Client: My target is a bacterial 2Fe-2S ferredoxin, an electron carrier: MAEFKHVFVCVQDRPPGHPQGSCAQRGSREVFQAFMEKIQTDPQLFMTTVITPTGCMNACMMGPVVVVYPDGVWYGQVKPEDVDEIVEKHLKGGEPVERLVISKGKPPGMF

My starting binder is a nanobody: QVQLQESGGGLVQAGGSLRLSCAASGNTASIYSMGWYRQAPGKEREFVAAININGFTLYADSVKGRFTISRDNAKNTVYLQMNSLKPEDTAVYYCASTGFKYWGQGTQVTVSS

Where does it sit?

Consultant: On a largely hydrophobic patch spanning the target's N-terminus, a helical stretch including Pro43, Phe46 and Met47, and the following strand. Numbering is sequential along each chain, not by antibody convention. Every structure and outcome here is computed, not measured in an assay.

Client: Does mutating the binder's glycine 99 to serine, in CDR3, improve affinity?

Consultant: Yes, predicted affinity improves, making this candidate the baseline. The backbone hydrogen bond to target Met47 stays. Binder Ile53 gains contact with target Val50, and binder Asn54 bonds to target Ile51's backbone, while binder Tyr32 and Phe100 lose target Val50 and Thr48, respectively. Serine, less flexible than glycine, may steady the loop.

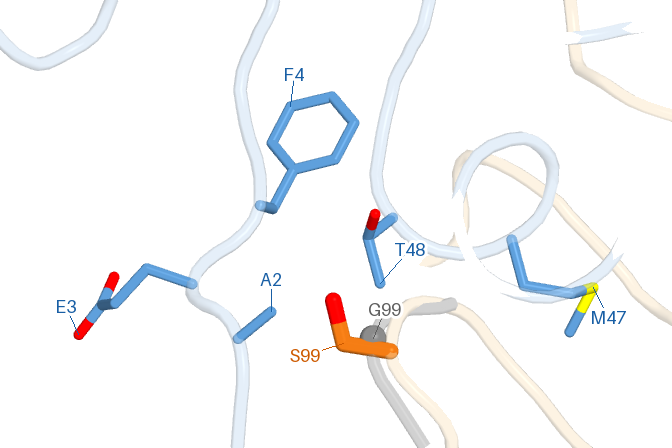
Glycine 99 to serine near target Ala2 and Met47, with the old side chain gray, the new orange and target residues blue. Each close-up shows one of several predicted models, with close polar atoms joined by dashes; the text counts only contacts that most of the models share.

Client: With leucine 58 to tyrosine in CDR2 and phenylalanine 100 to leucine in CDR3, is binding tighter or looser?

Consultant: Far looser, by prediction. In the baseline, Leu58 rests against target Gln40, Pro43 and Phe46, and Phe100 against target Gln44 and Met47. The candidate has no reliable placement, so I can't describe new contacts or separate the mutations.

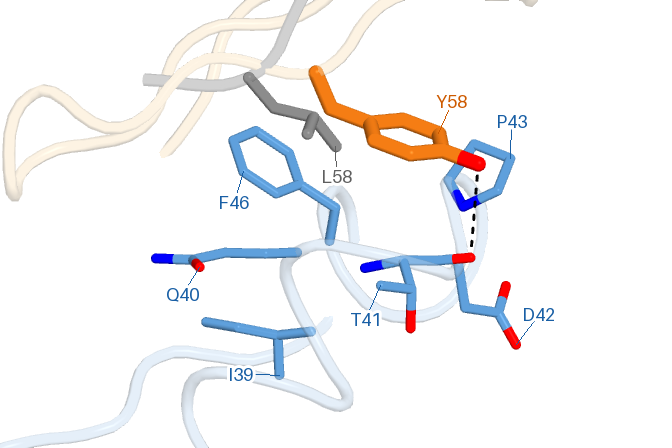
Leucine 58 to tyrosine beside target Gln40, Pro43 and Phe46.

Client: Is binding lost with serine 33 to aspartate in CDR1 and asparagine 54 to tyrosine in CDR2?

Consultant: Yes, predicted binding declines sharply, leaving no trustworthy pose. Binder Ser33 and Asn54 normally hydrogen-bond to the target backbone at Met47 and Ile51, respectively. A charge on a hydrophobic surface, or a ring replacing a small amide, could be responsible.

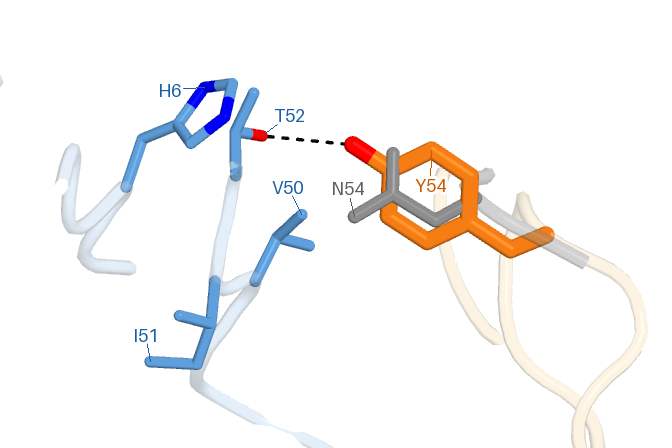
Asparagine 54 to tyrosine near target Val50, Ile51 and Thr52.

Client: If serine 33 to methionine and phenylalanine 100 to leucine were the only differences, would binding stay the same?

Consultant: No, it is predicted to increase, and both enter the baseline. Binder Met33 gives up serine's hydrogen bond but reaches target Phe4, Thr48 and Thr49 as well as Met47. Binder Leu100 keeps target Met47 and exchanges Gln44 for Met1. Flexible, nonpolar side chains plausibly suit this surface, though neither earns sole credit. Leu100's tolerance here casts suspicion on Tyr58 earlier.

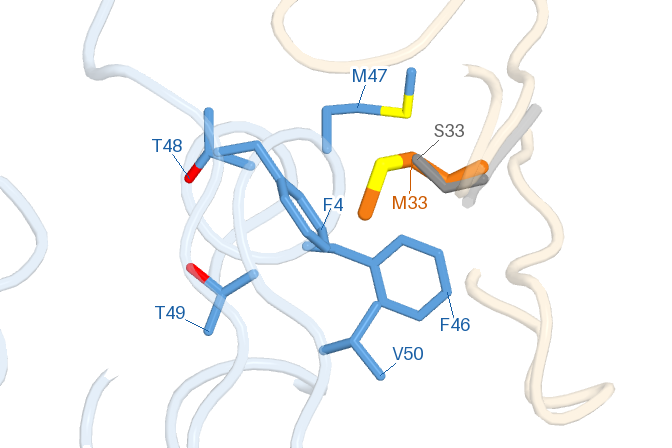
Serine 33 to methionine among target Phe4, Met47, Thr48 and Thr49.

Client: Is glycine 55 to aspartate with phenylalanine 56 to asparagine, both in CDR2, an improvement?

Consultant: Yes, a predicted improvement, and the new baseline. Neither residue at 55 touches the target consistently. Binder Asn56 keeps target Phe46 but loses Met36, while binder Thr57's backbone gains a hydrogen bond to target Gln40. The loop may settle better, though I can't say through which mutation.

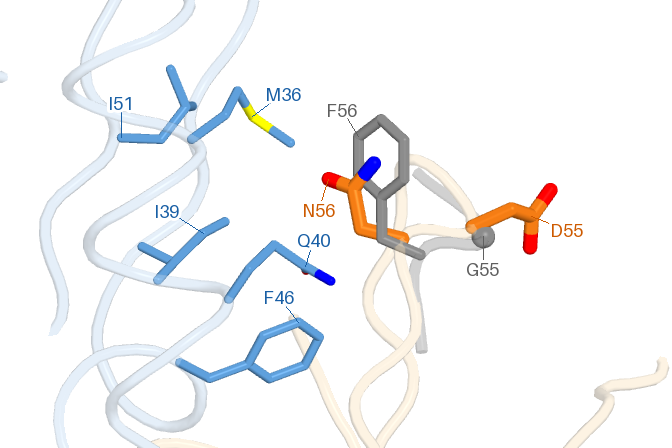
Glycine 55 to aspartate and phenylalanine 56 to asparagine near target Met36, Gln40 and Phe46.

Client: Does asparagine 52 to methionine in CDR2, with leucine 58 to tyrosine, improve affinity?

Consultant: No, predicted affinity drops steeply, and no convincing complex emerges. Both original residues lean on target Phe46, so larger replacements may crowd it.

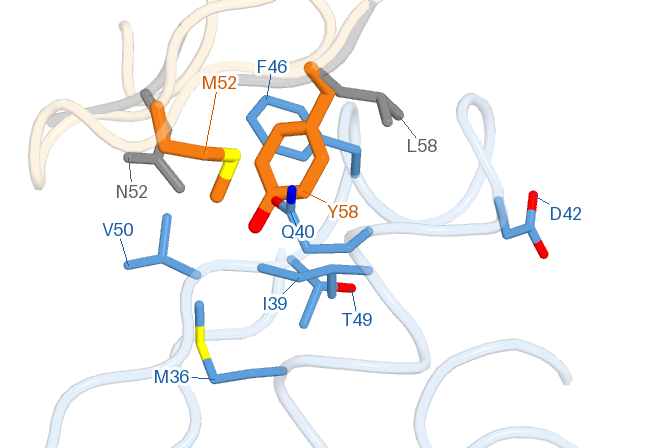
Asparagine 52 to methionine and leucine 58 to tyrosine, overlaid on the baseline pose near target Gln40 and Phe46.

Client: Does tyrosine 32 to phenylalanine, in CDR1, bind more tightly or more loosely?

Consultant: Neither; it is expected to bind about as well. Both rings lie against target Phe4, suggesting the hydroxyl adds little. The baseline keeps tyrosine.

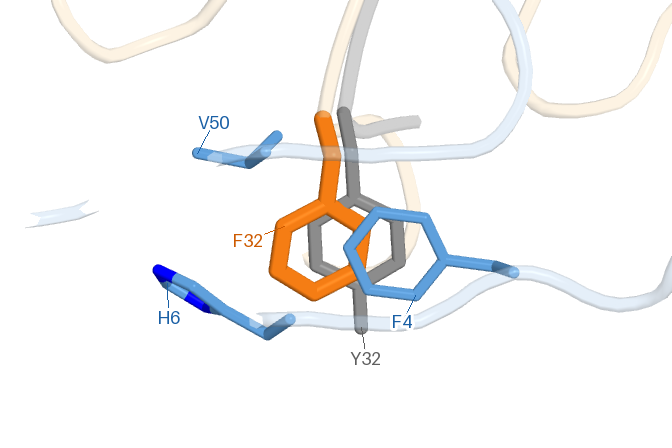
Tyrosine 32 to phenylalanine beside target Phe4, His6 and Val50.

Client: Is binding lost with serine 99 to alanine?

Consultant: No, it's preserved in the prediction. In the current baseline, Ser99 also hydrogen-bonds to target Ala2's backbone. Alanine loses that bond but keeps the backbone link to target Met47, so the hydroxyl seems dispensable. Serine stays.

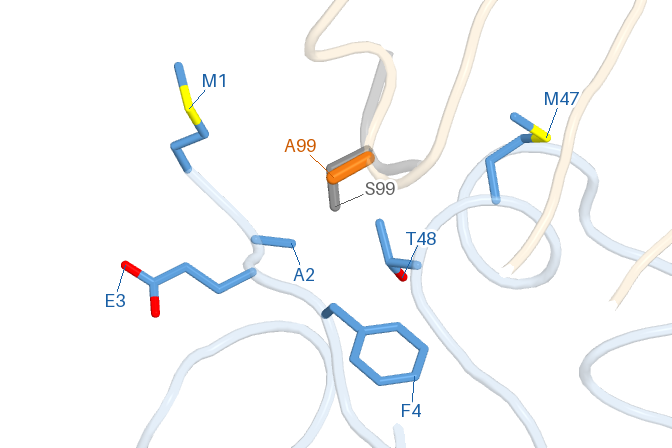
Serine 99 to alanine near target Ala2 and Met47.

Client: With asparagine 54 to histidine and leucine 58 to phenylalanine, would binding stay the same?

Consultant: No, predicted binding would fall greatly, with no dependable pose. Binder Asn54 now bonds to target Thr52 as well as Ile51's backbone. Histidine may not reproduce that geometry, or phenylalanine may not fit leucine's space.

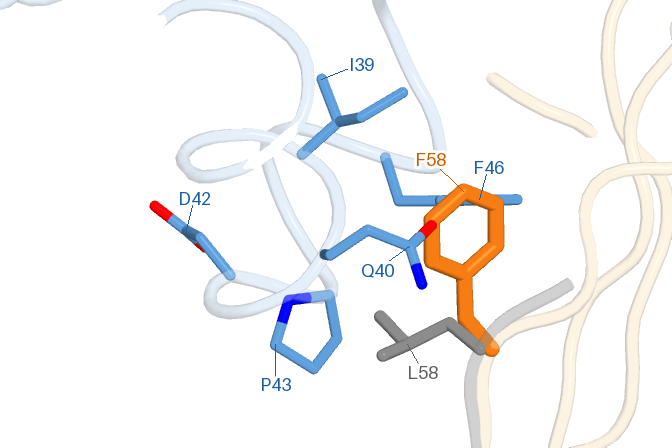
Leucine 58 to phenylalanine, overlaid on the baseline pose by target Gln40, Pro43 and Phe46.

Client: Is serine 99 to phenylalanine an improvement?

Consultant: No, it's a large predicted step backward. The ring keeps the backbone bond to target Met47 and reaches Phe4 and Thr48, but the Ala2 bond goes. Binder Tyr32 and Met33 both lose target Phe4, and Met33 loses Thr48. The ring apparently gains its contacts by displacing neighbors.

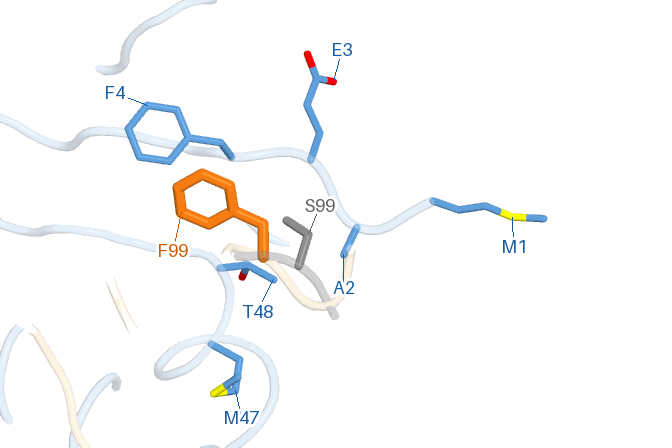
Serine 99 to phenylalanine near target Phe4, Met47 and Thr48.

Client: Does isoleucine 51 to leucine with threonine 57 to glycine, both in CDR2, improve affinity?

Consultant: No, computed affinity drops heavily. Binder position 51 only grazes target Phe46 either way. Gly57 brushes it too, but loses the bond to target Gln40. Binder Asn54 loses both its hydrogen bonds, although Ser99 gains one to target Phe4's backbone. The original pair may hold CDR2 in shape.

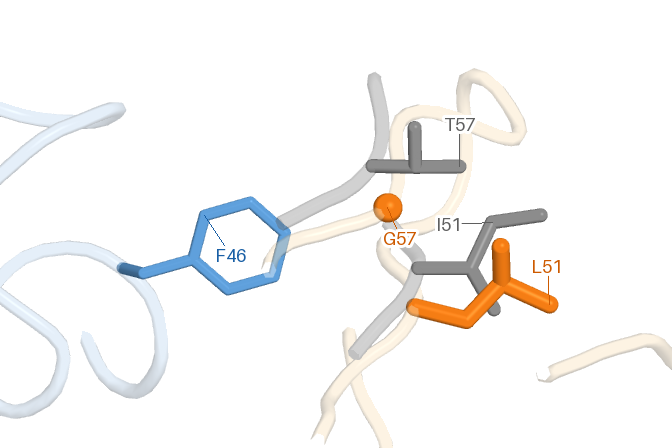
Isoleucine 51 to leucine and threonine 57 to glycine near target Phe46.

Client: Is binding tighter or looser with leucine 58 to isoleucine and serine 99 to aspartate?

Consultant: Much looser, by prediction, and the placement is uncertain. Isoleucine branches nearer the backbone and may fit poorly against target Pro43 and Phe46. Aspartate brings a charge close to the target backbone at Ala2 and Met47. Either could matter.

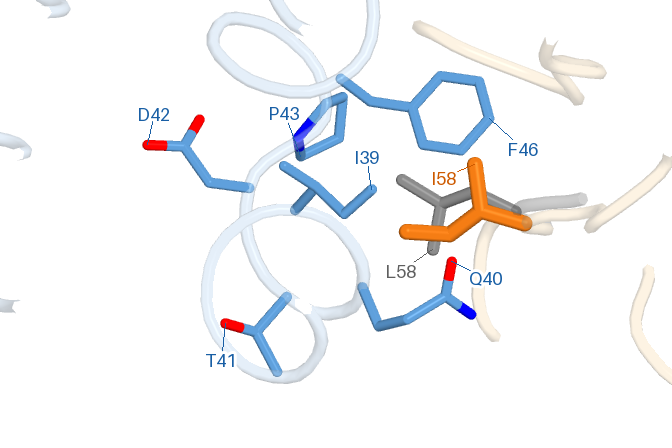
Leucine 58 to isoleucine, overlaid on the baseline pose by target Gln40, Pro43 and Phe46.

Client: Is binding lost with leucine 58 to phenylalanine and, in CDR3, threonine 98 to serine?

Consultant: Yes, modelled binding declines severely, without a credible pose. Serine lacks a methyl that may help binder Thr98 meet target Phe4. Every candidate replacing Leu58 fares badly, suggesting its shape matters, though each carries a second mutation.

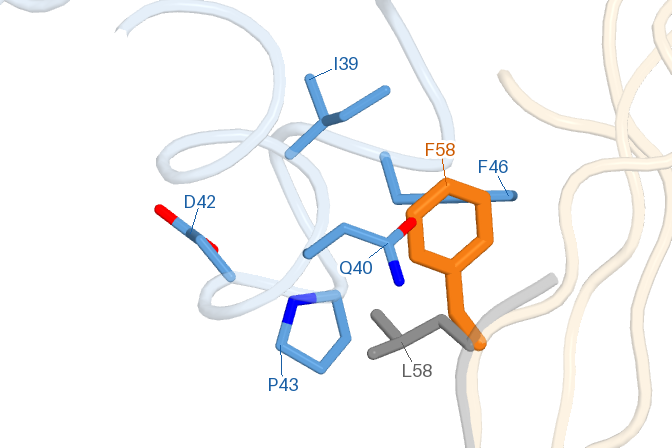
Leucine 58 to phenylalanine, overlaid on the baseline pose near target Ile39, Pro43 and Phe46.

Client: If serine 99 to glycine were the only difference, would binding stay the same?

Consultant: No, it is predicted to decrease. The backbone bond to target Met47 survives, but the Ala2 bond goes, as do both of binder Asn54's. Since alanine is tolerated, glycine's flexibility is a likelier cause than the missing hydroxyl.

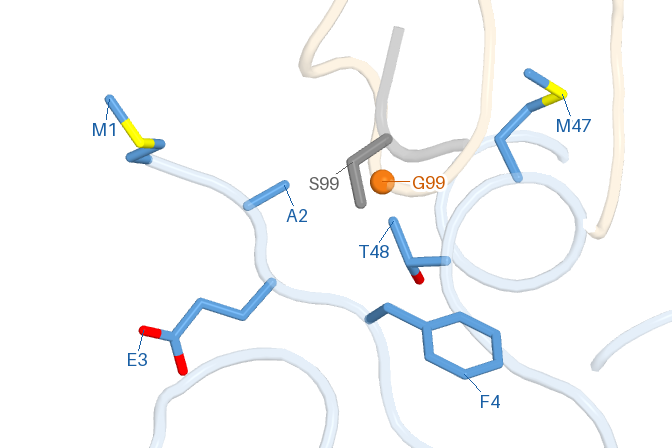
Serine 99 to glycine near target Ala2, Phe4 and Met47.

Client: Is isoleucine 53 to arginine in CDR2, with leucine 100 to valine, an improvement?

Consultant: No, a big predicted step backward. Binder Arg53 loses target Val50, and the shorter Val100 keeps Met47 but misses Met1. Binder Met33 loses target Phe4, Thr48 and Thr49. Ser99's new bond to target Phe4's backbone apparently can't offset so much lost packing.

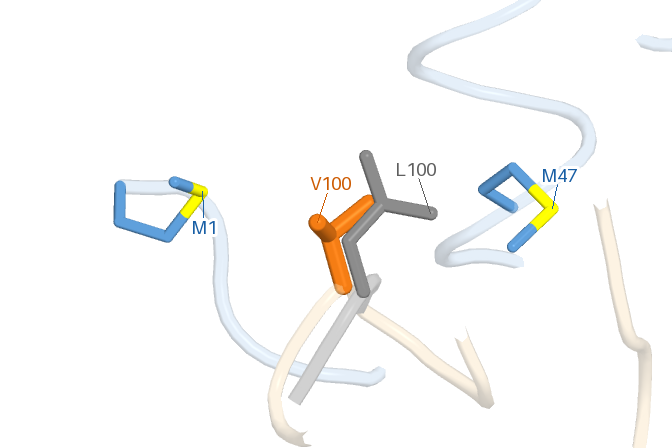
Leucine 100 to valine beside target Met1 and Met47.

Client: Does alanine 96 to leucine, in CDR3, improve affinity?

Consultant: No, predicted affinity drops markedly. Leucine presses on target Met47, which alanine only skims, but binder Thr98 loses target Phe4. The added bulk may push CDR3 out of position.

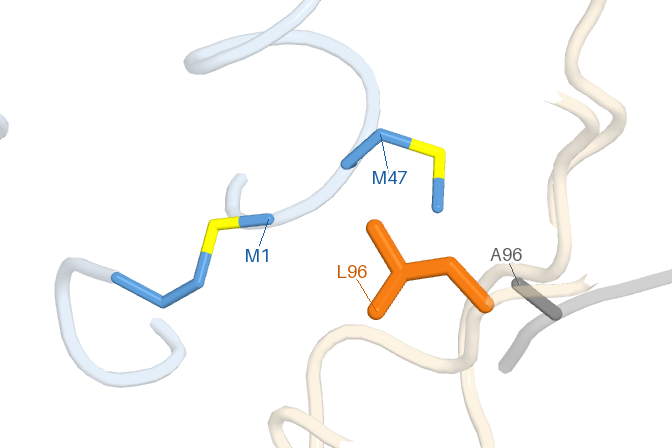
Alanine 96 to leucine beside target Met1 and Met47.

Client: Which design is best overall?

Consultant: The baseline carrying Met33, Asp55, Asn56, Ser99 and Leu100, predicted to bind far better than the start, with a confidently modelled interface: QVQLQESGGGLVQAGGSLRLSCAASGNTASIYMMGWYRQAPGKEREFVAAININDNTLYADSVKGRFTISRDNAKNTVYLQMNSLKPEDTAVYYCASTSLKYWGQGTQVTVSS

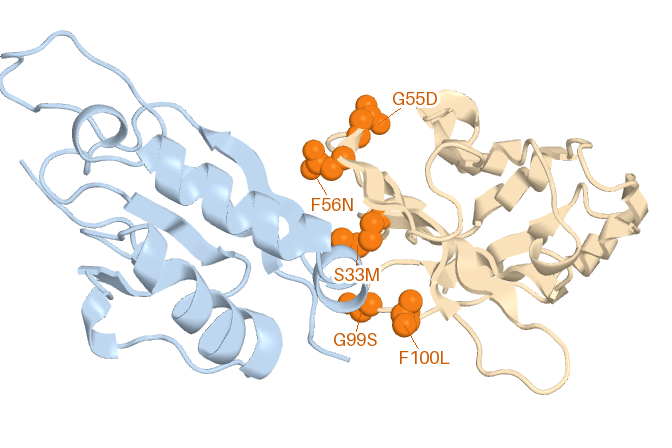
The final complex, with the target pale blue, the binder pale orange and side chains differing from the start as orange spheres.

Client: What does this target want from a binder?

Consultant: The predictions favor close nonpolar packing edged by hydrogen bonds. Around target Phe4 and Met47, they favor an aromatic at binder 32, methionine at 33 paired with leucine at 100, threonine retained at 98, and alanine at 96. Position 99 suits serine or alanine, its backbone bonded to target Met47.

Around target Pro43 and Phe46, they favor keeping binder Leu58, alongside Phe47, Ala50, Asn52 and Asn56, with Thr57 bonded to target Gln40. Along the target strand, they favor binder Ile53 against Val50 and binder Asn54 bonding to Ile51 and Thr52.

They disfavor bulk at binder 96 or 99 and glycine at 99. Less certainly, because those mutations come in pairs, they argue against replacing Leu58, rings at 54, glycine at 57, and charges at 33, 53 or 99.